# Fitting a nanobody to the strand edge of a KTSC domain

An exposed β-strand offers backbone hydrogen bonds, but a partner that takes them must also accommodate the side chains around them. On this KTSC domain-containing protein from an unclassified Hydrogenophaga, those include hydrophobic patches, a neighboring helix, and acidic and basic groups set close together.

The target sequence: MVLDAFACSDVRESSDVSRICYDKAERYMVIQLKTTNYHYCEIDAATVQGLLQASSKRQFFQTRIRGSGSDGPFDCRTHPIPKKYRQ

The starting nanobody: QVQLQESGGGLVQAGSSLRLACAATGSSIEFAEVGWYRQAPGKQRGMVAIITGGGSTDYADSVKGRFTISRDNAKNTVYLQMNSLKPEDTATYYCHAELGGGRGGRLDFYGYWGQGTQVTVSS

Folding the sequences together gives this model.
């Protein structure tokens, strides 16, 4: 049985970003906004580290990661979800 | 499987320094929040220091200025440098990493604990 590890870090700033989790090997990120999890696919480690270090994580996320939603650079509807996270 | 192995504890005199290490196998902790916690007999386990995935740190008031948490991603290891040790620092020190996983399409988020390392500070 594979007990894969998703590396997670809580966000303690005044924003609706509350938690960021990343699987570097699979290039798969989950971000919690308020109480809702959203996933992003084929996202590189440098971008995730930029998010974790950003002074405004909400602004970084919106402009560099989410973009225009379904047309965003890491949208899992247009980038495959890694096998170990599929249902 | 994910394992956290603490090391570096021991018996030292007050005023001494120790460096604890938490080495992870089975998963990268590069982007994980990792913390050191301690528990003395008869007391609740309490936070000592944390380091976020982005490198920000926080400390319990009782250790600020004396302890430093750091991360070495090349070794998949987090350290706690403990300077100016006091008898009140005597405890079992535990490493905790925020990790999760997926199985069959499910995402499970949970933390992992090490088995602990004893630090004893004599006066």
């Amino acid at each position: 049985m594979v007990l894969d590890a998703f590396a997670c870090s809580d966000v303690r700033e005044s924003s609706d970003v509350s938690r960021i989790c990343y699987d570097k090997a699979e290039r798969y990120m989950v971000i919690q906004l308020k109480t809702t999890n959203y996933h992003y696919c084929e996202i590189d480690a440098a971008t995730v580290q930029g998010l974790l270090q950003a002074s405004s994580k909400r602004q970084f996320f919106q402009t560099r990661i989410r973009g225009s939603g379904s047309d965003g650079p890491f949208d899992c509807r247009t980038h495959p979800i890694p096998k170990k996270y599929r249902q | 499987q994910v394992q956290l192995q603490e090391s570096g504890g021991g018996l030292v005199q007050a005023g001494s320094s120790l460096r604890l290490a938490c080495a992870a196998t089975g998963s990268s902790i590069e982007f994980a929040e990792v913390g050191w916690y301690r528990q003395a007999p008869g007391k609740q386990r309490g936070m000592v220091a944390i380091i976020t995935g982005g490198g920000s740190t926080d400390y319990a008031d009782s250790v600020k200025g004396r302890f430093t948490i750091s991360r070495d991603n090349a070794k998949n290891t987090v350290y706690l440098q403990m300077n100016s040790l006091k008898p009140e620092d005597t405890a079992t020190y535990y490493c905790h990493a925020e990790l999760g996983g997926g199985r069959g399409g499910r995402l499970d988020f949970y933390g992992y604990w090490g088995q602990g390392t004893q630090v004893t500070v004599s006066s």

Numbering runs sequentially along each chain, without an antibody scheme. All structures and binding changes here are a computational model's predictions, not observations.

Initially, the binder's Glu33 in CDR1 and Glu98 and Gly100 in CDR3 pair backbone to backbone with the target strand at Cys8 and Phe6. The binder's Phe31 lies between the target's Tyr22 and its helix. Each trial modifies the best design so far, called the parent.

## CDR1 and CDR3 along the strand

The first trial combines Ala32→Thr in CDR1 with Gly104→Ser and Gly105→Gln in CDR3, and predicted binding is much weaker. In the parent, Ala32 rests on the target's Ala7, while the glycines only graze its C-terminal tail. The variant has no reliable pose, so crowding at the strand and lost loop flexibility are both just possibilities.

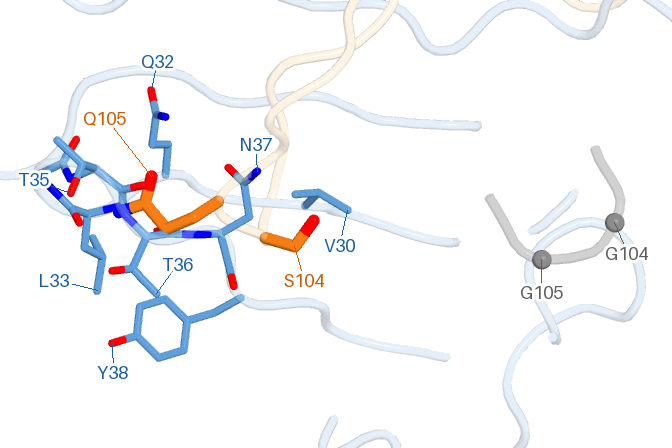
Gly104→Ser and Gly105→Gln laid onto the parent's pose near target residues Gln32 to Tyr38, with old side chains gray, new ones orange and the target blue. Throughout, dashed lines are the polar contacts of just the one model drawn; the text counts only contacts that most of the models share.

Glu98→Arg leaves predicted affinity about the same. The glutamate forms a salt bridge with the target's Arg19 but sits near its Asp10. Arginine reverses this, bridging to Asp10 while approaching Arg19, and the binder's Glu33 loses a hydrogen bond to the Asp10 backbone. The trade appears even, and Glu98 stays.

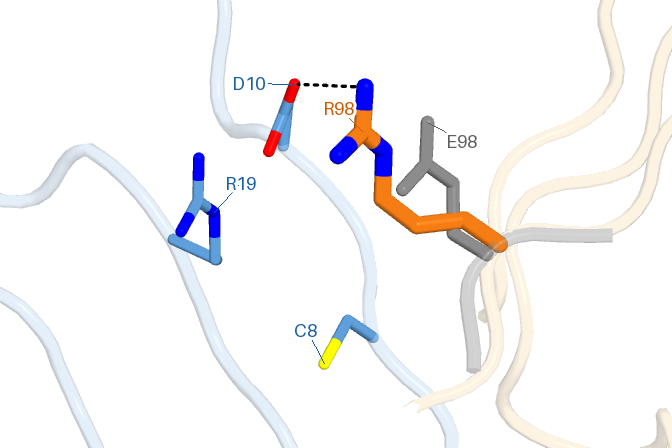
Glu98→Arg beside the target's Cys8, Asp10 and Arg19.

With Gly100→Ile and Phe109→Leu in CDR3, the design is expected to be a much weaker binder. Gly100 normally pairs with the target's Phe6, and Phe109 covers its Cys8, Arg19 and Cys21. No dependable pose emerges to show which replacement matters.

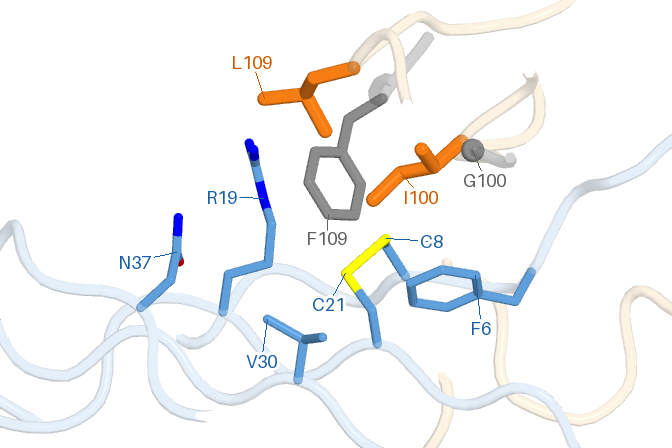
Gly100→Ile and Phe109→Leu with the target's Phe6, Cys8, Arg19 and Cys21.

Leu99→Tyr and Gly102→Ala, both in CDR3, make predicted binding stronger. Leucine touches only the target's Ala7, whereas the tyrosine spreads across Ala5, Phe6 and Ala7. Ala102 settles against the target's Tyr85, and the binder's Leu107 reaches Asn37. A broad ring plausibly suits a surface of small alanines, though the credit is shared. Both replacements enter the parent.

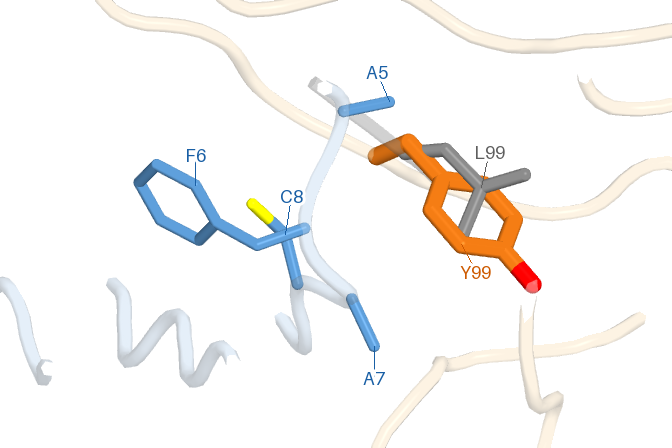
Leu99→Tyr along target residues Ala5 to Cys8.

## The helix and the charged patch

Gly54→Asn in CDR2 lowers predicted affinity. The glycine merely brushes the target helix, while asparagine contacts the target's Leu52 and hydrogen-bonds to its backbone. These added contacts do not explain the loss; perhaps the loop prefers a conformation suited to glycine. The parent is unchanged.

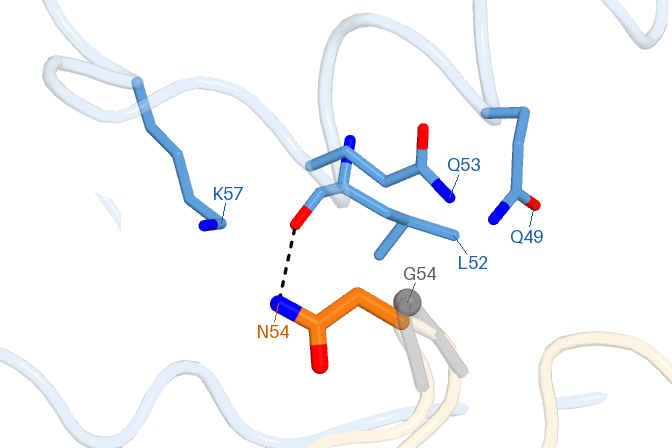
Gly54→Asn near the target's Gln49, Leu52, Gln53 and Lys57.

The next trial applies Glu98→Arg to the current parent, and the result is superior by the score. Here Glu98 already lacks its salt bridge to the target's Arg19, yet remains near Asp10. Arginine bridges to Asp10, despite the target's nearby Arg12 and Arg19, and the binder's Phe31 and Glu33 gain backbone hydrogen bonds to Ser9. Reversing the charge probably pays now because there is no bridge to give up. Arg98 is kept.

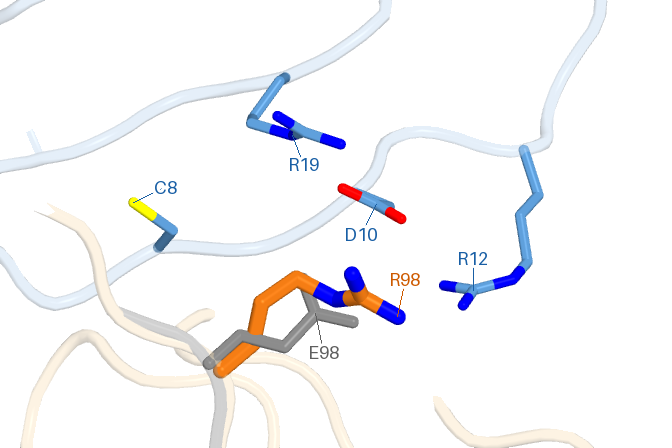
Glu98→Arg among the target's Cys8, Asp10, Arg12 and Arg19.

## CDR3 on the sheet, CDR2 beside the helix

Thr52→Phe in CDR2, with Gly101→Val and Phe109→Ile in CDR3, leaves predicted binding essentially level. Phe52 reaches the target's Asp10 and Arg12, where threonine made little contact. Val101, like glycine, only skims the target's Phe6, and Ile109 keeps Cys8 and Arg19 but releases Cys21. The binder's Gly104 gains a backbone bond to Gln87, but the new Ser9 bonds disappear. Gains and losses may cancel, and the parent stands.

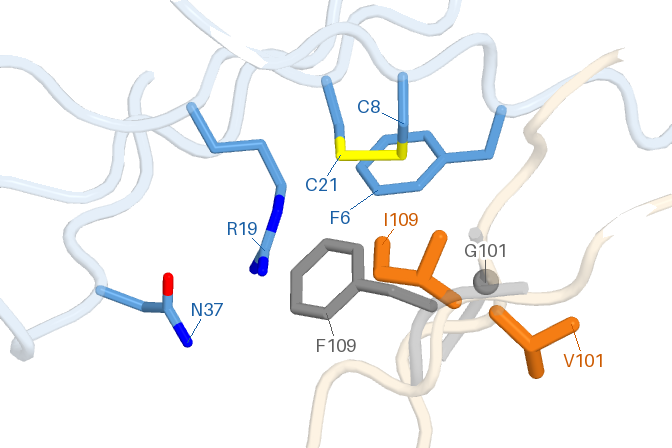
Phe109→Ile and Gly101→Val near the target's Phe6, Cys8, Arg19 and Cys21.

Gly101→Val, Ala102→Tyr and Phe109→Ile together give a design expected to be a stronger binder. Tyr102 leaves alanine's spot by the target's Tyr85 to lie on Phe6, Tyr28, Val30 and Asn37, a largely nonpolar patch suited to a ring. Val101 meets the target's Leu3. As Ile109 vacates Cys21, the binder's Leu107 moves from Val30 onto Cys21 and Arg19, and its Gly105 backbone bonds to Asn37. Comparison with the previous trial points toward Tyr102, without isolating it. All three are carried forward.

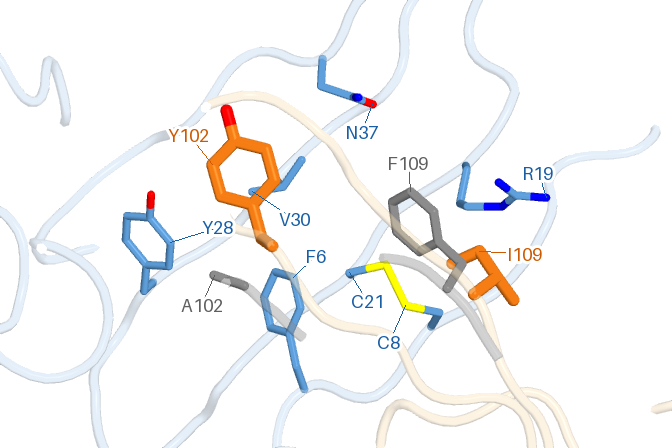
Ala102→Tyr and Phe109→Ile against the target's Phe6, Cys8, Arg19, Tyr28, Val30 and Asn37.

Predicted affinity is higher with Gly53→Ala in CDR2 and Tyr110→Phe in CDR3. Ala53 keeps glycine's backbone bond to the target's Ser9, drops the one to Gln49, and sets its methyl against Leu52. Phe110 lies on the target's Val2 and Ala5, where tyrosine touched Leu3. The binder's Glu30 gains a hydrogen bond to Gln49, although Phe31 and Glu33 lose theirs to Ser9. Either replacement could help by matching nonpolar surfaces, and both join the parent.

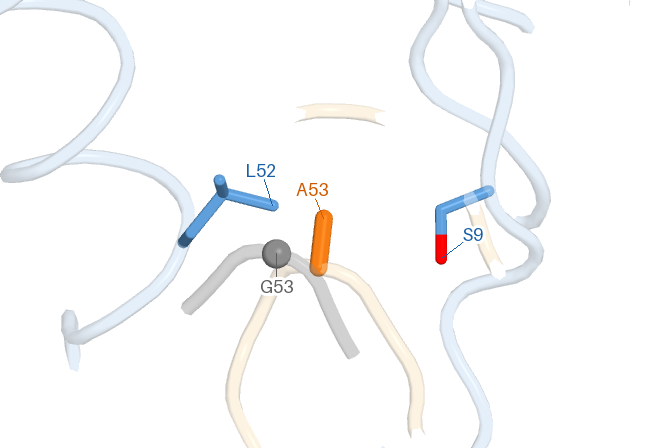
Gly53→Ala next to the target's Ser9 and Leu52.

## The rings over the strand and sheet

After Tyr99→Asn, predicted binding is weaker. Asparagine still touches the target's Phe6 and hydrogen-bonds to the Ala7 backbone, but no longer covers the Ala5 and Ala7 surface. A polar bond seems a poor substitute for the ring's packing, so Tyr99 stays.

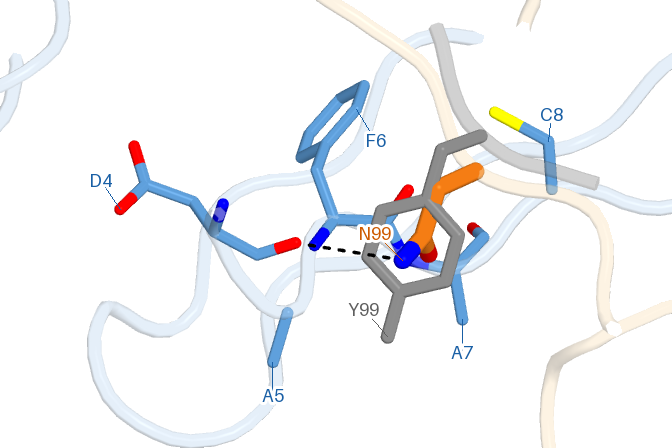
Tyr99→Asn beside target residues Asp4 to Cys8.

Tyr99→Val with Tyr102→Gln is far inferior by the score. Val99 reaches only the target's Ala5. Gln102 hydrogen-bonds to the target's Tyr28 and touches Tyr85, abandoning the Phe6, Val30, Asn37 and His39 patch that tyrosine covers in this parent. The binder's Arg103 also loses its salt bridge to Asp4. Reduced coverage is a likely cause, and the pair is discarded.

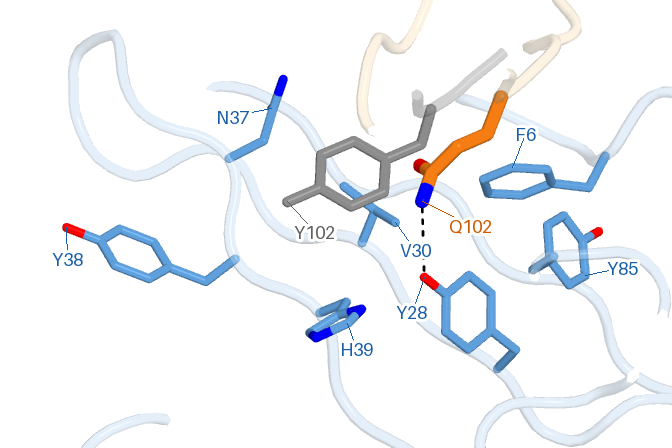
Tyr102→Gln among the target's Phe6, Tyr28, Val30, Asn37, His39 and Tyr85.

## Position 30 and the CDR3 loop

Combining Glu30→Arg in CDR1 with Gly105→His and Arg106→Ser in CDR3 makes predicted affinity much lower. The parent's Glu30 engages the target's Lys24 and Gln49, Gly105 bonds to Asn37 through its backbone, and Arg106 hardly touches the target. Arginine near Lys24 could be repelled, but with no credible pose this remains a guess.

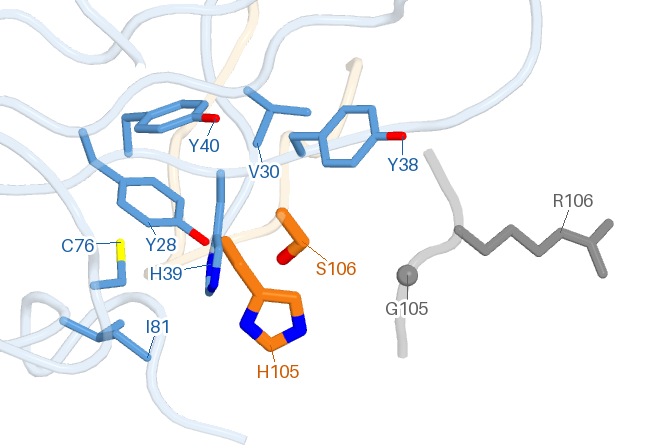
Gly105→His and Arg106→Ser laid onto the parent's pose near the target's Tyr28, Val30, Tyr38 and His39.

Glu30→Gln plus Leu107→Ala is expected to be a far weaker binder. Glutamine cannot form the salt bridge to the target's Lys24, and alanine is probably too short to replace leucine on Arg19, Cys21 and Asn37. The pose is unresolved, leaving the two effects inseparable.

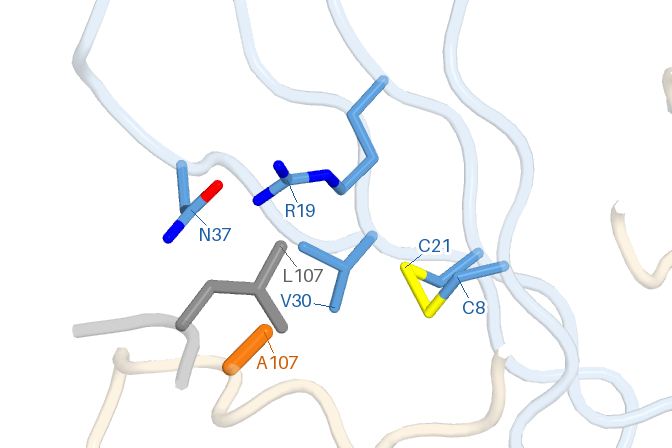
Leu107→Ala near the target's Cys8, Arg19, Cys21, Val30 and Asn37.

With Gly100→Trp alone, predicted binding is much weaker. The backbone pairing with the target's Phe6 survives, and the indole adds packing on Phe6, Cys8, Arg19, Cys21 and Val30. However, the binder's Arg98 stops packing on Cys8, and Val101 shifts from Ala5 to Leu3. The ring may be intruding on space that neighboring CDR3 residues use. The parent keeps Gly100.

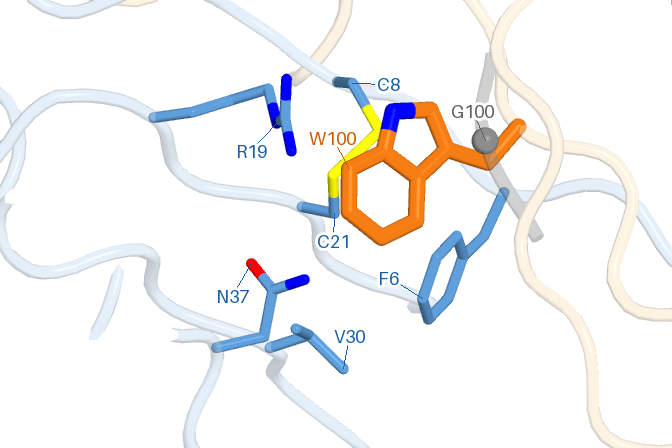
Gly100→Trp against the target's Phe6, Cys8, Arg19, Cys21 and Val30.

## The helix pocket and the strand's flanks

Phe31→Met in CDR1, with Tyr99→Ile and Leu107→Tyr in CDR3, proves far inferior by the score. The whole binder shifts. Met31 retains the target's Tyr22 and Leu52 but leaves Lys24, Ala45, Val48 and Gln49, moving toward the strands. Ile99 has no persistent contact, and Tyr107 trades Cys21 and Asn37 for Cys8 and a hydrogen bond to Asp10. The binder's Gly100 now pairs with Cys8, suggesting that the strand alignment has slipped.

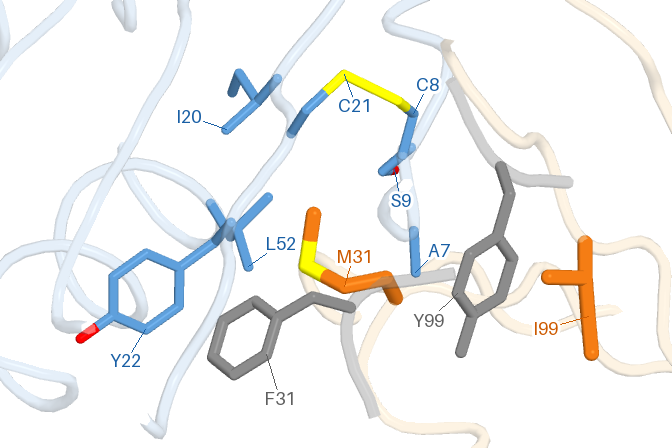
Phe31→Met and Tyr99→Ile with the target's Ala7, Cys8, Cys21, Tyr22 and Leu52.

Predicted affinity is also much lower for Phe31→Val with Gly100→Ile. Valine would likely underfill the pocket between the target's Tyr22 and helix, while isoleucine adds bulk where the binder pairs with Phe6. No trustworthy pose is available to test either idea.

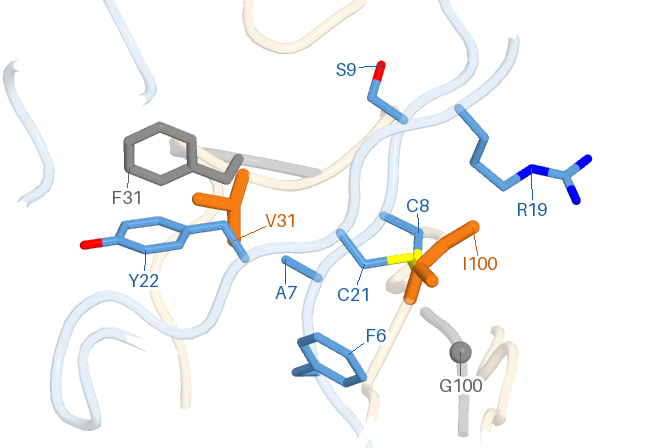
Phe31→Val and Gly100→Ile laid onto the parent's pose near the target's Phe6, Ala7, Cys8 and Tyr22.

The CDR3 replacements Tyr99→Trp, Arg106→Thr and Ile109→Val leave the design comparable by the score. Tryptophan covers the target's Ala5, Phe6 and Ala7 as tyrosine does. Thr106 stays as peripheral as arginine, and Val109 keeps Arg19 while losing Cys8. Another aromatic ring appears acceptable at position 99, but the parent is retained.

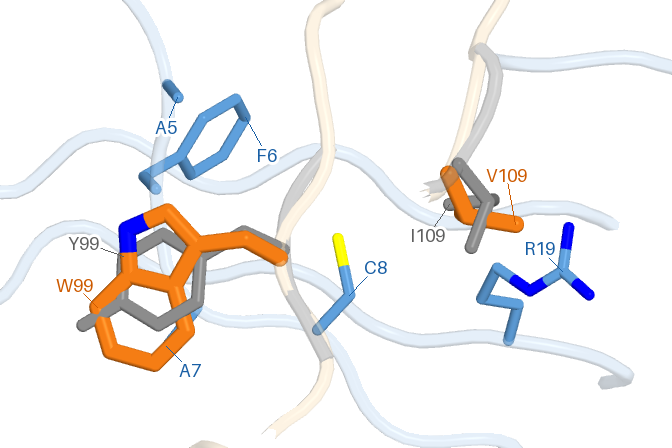
Tyr99→Trp and Ile109→Val by the target's Ala5, Phe6, Ala7, Cys8 and Arg19.

Phe31→Gln and Ile109→Asp make predicted binding far weaker. Both put polar groups where hydrophobic ones sat, in the helix pocket and over the target's Cys8 and Arg19. Shedding water from these groups may be costly, even with Arg19 near the aspartate, though the placement is too uncertain to say.

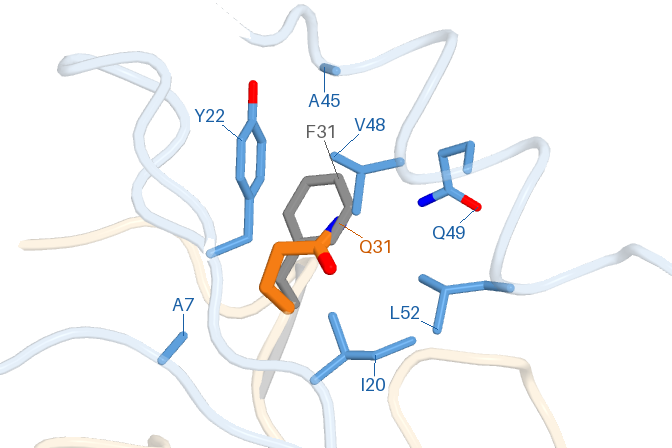
Phe31→Gln laid onto the parent's pose by the target's Tyr22, Ala45, Val48, Gln49 and Leu52.

Arg98→Trp with Gly100→Glu is expected to be a much weaker binder. Tryptophan cannot bridge to the target's Asp10, and glutamate brings bulk and charge beside Phe6. Both positions pair with the strand in the parent, and the variant finds no convincing pose.

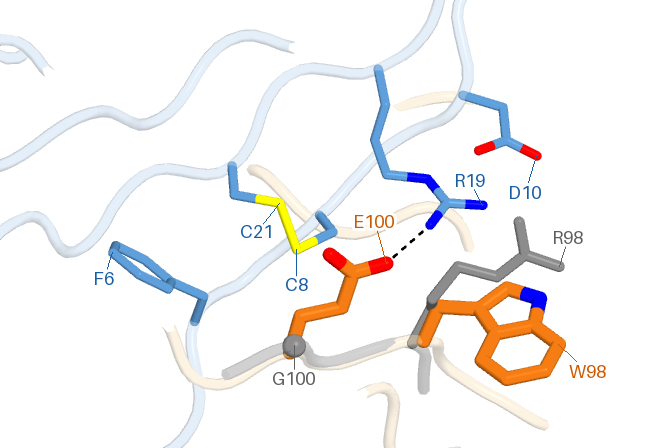
Gly100→Glu and Arg98→Trp near the target's Phe6, Cys8, Asp10 and Arg19.

## The interface as a whole

The best design is the parent that emerged with Ala53 and Phe110, also carrying Arg98, Tyr99, Val101, Tyr102 and Ile109. Its predicted binding is much stronger than the starting nanobody's, and its interface is modelled with confidence.

Its sequence: QVQLQESGGGLVQAGSSLRLACAATGSSIEFAEVGWYRQAPGKQRGMVAIITAGGSTDYADSVKGRFTISRDNAKNTVYLQMNSLKPEDTATYYCHARYGVYRGGRLDIFGYWGQGTQVTVSS

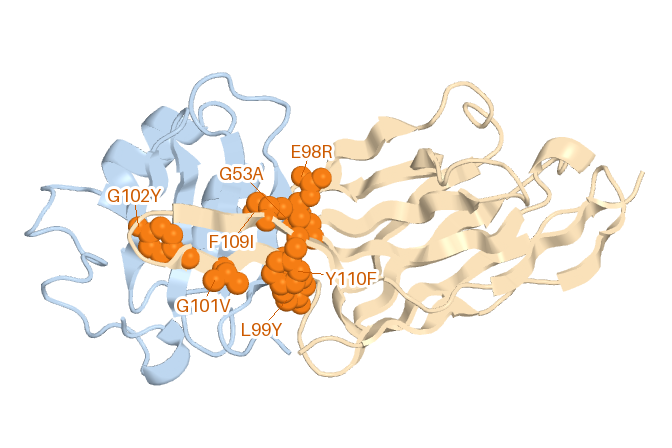
The final complex, with the target pale blue, the binder pale orange and side chains that differ from the start as orange spheres.

The predictions favor a binder that pairs its backbone with the target's Phe6 and Cys8 through positions 33, 98 and 100, with glycine at 100. They favor an aromatic ring at 99 over the target's Ala5 to Ala7. With evidence only from combined replacements, they also favor phenylalanine at 31 in the helix pocket, tyrosine at 102 on the sheet, leucine at 107, and nonpolar residues at 53, 101, 109 and 110.

The preferred design pairs its Glu30 with the target's Lys24, Glu33 with Arg12, Arg103 with Asp4, and Arg98 with Asp10, though the benefit of Arg98 depends on the surrounding loop. The predictions argue against bulk at 100, asparagine at 54, and trading hydrophobic coverage for small or polar side chains, even when these add a hydrogen bond.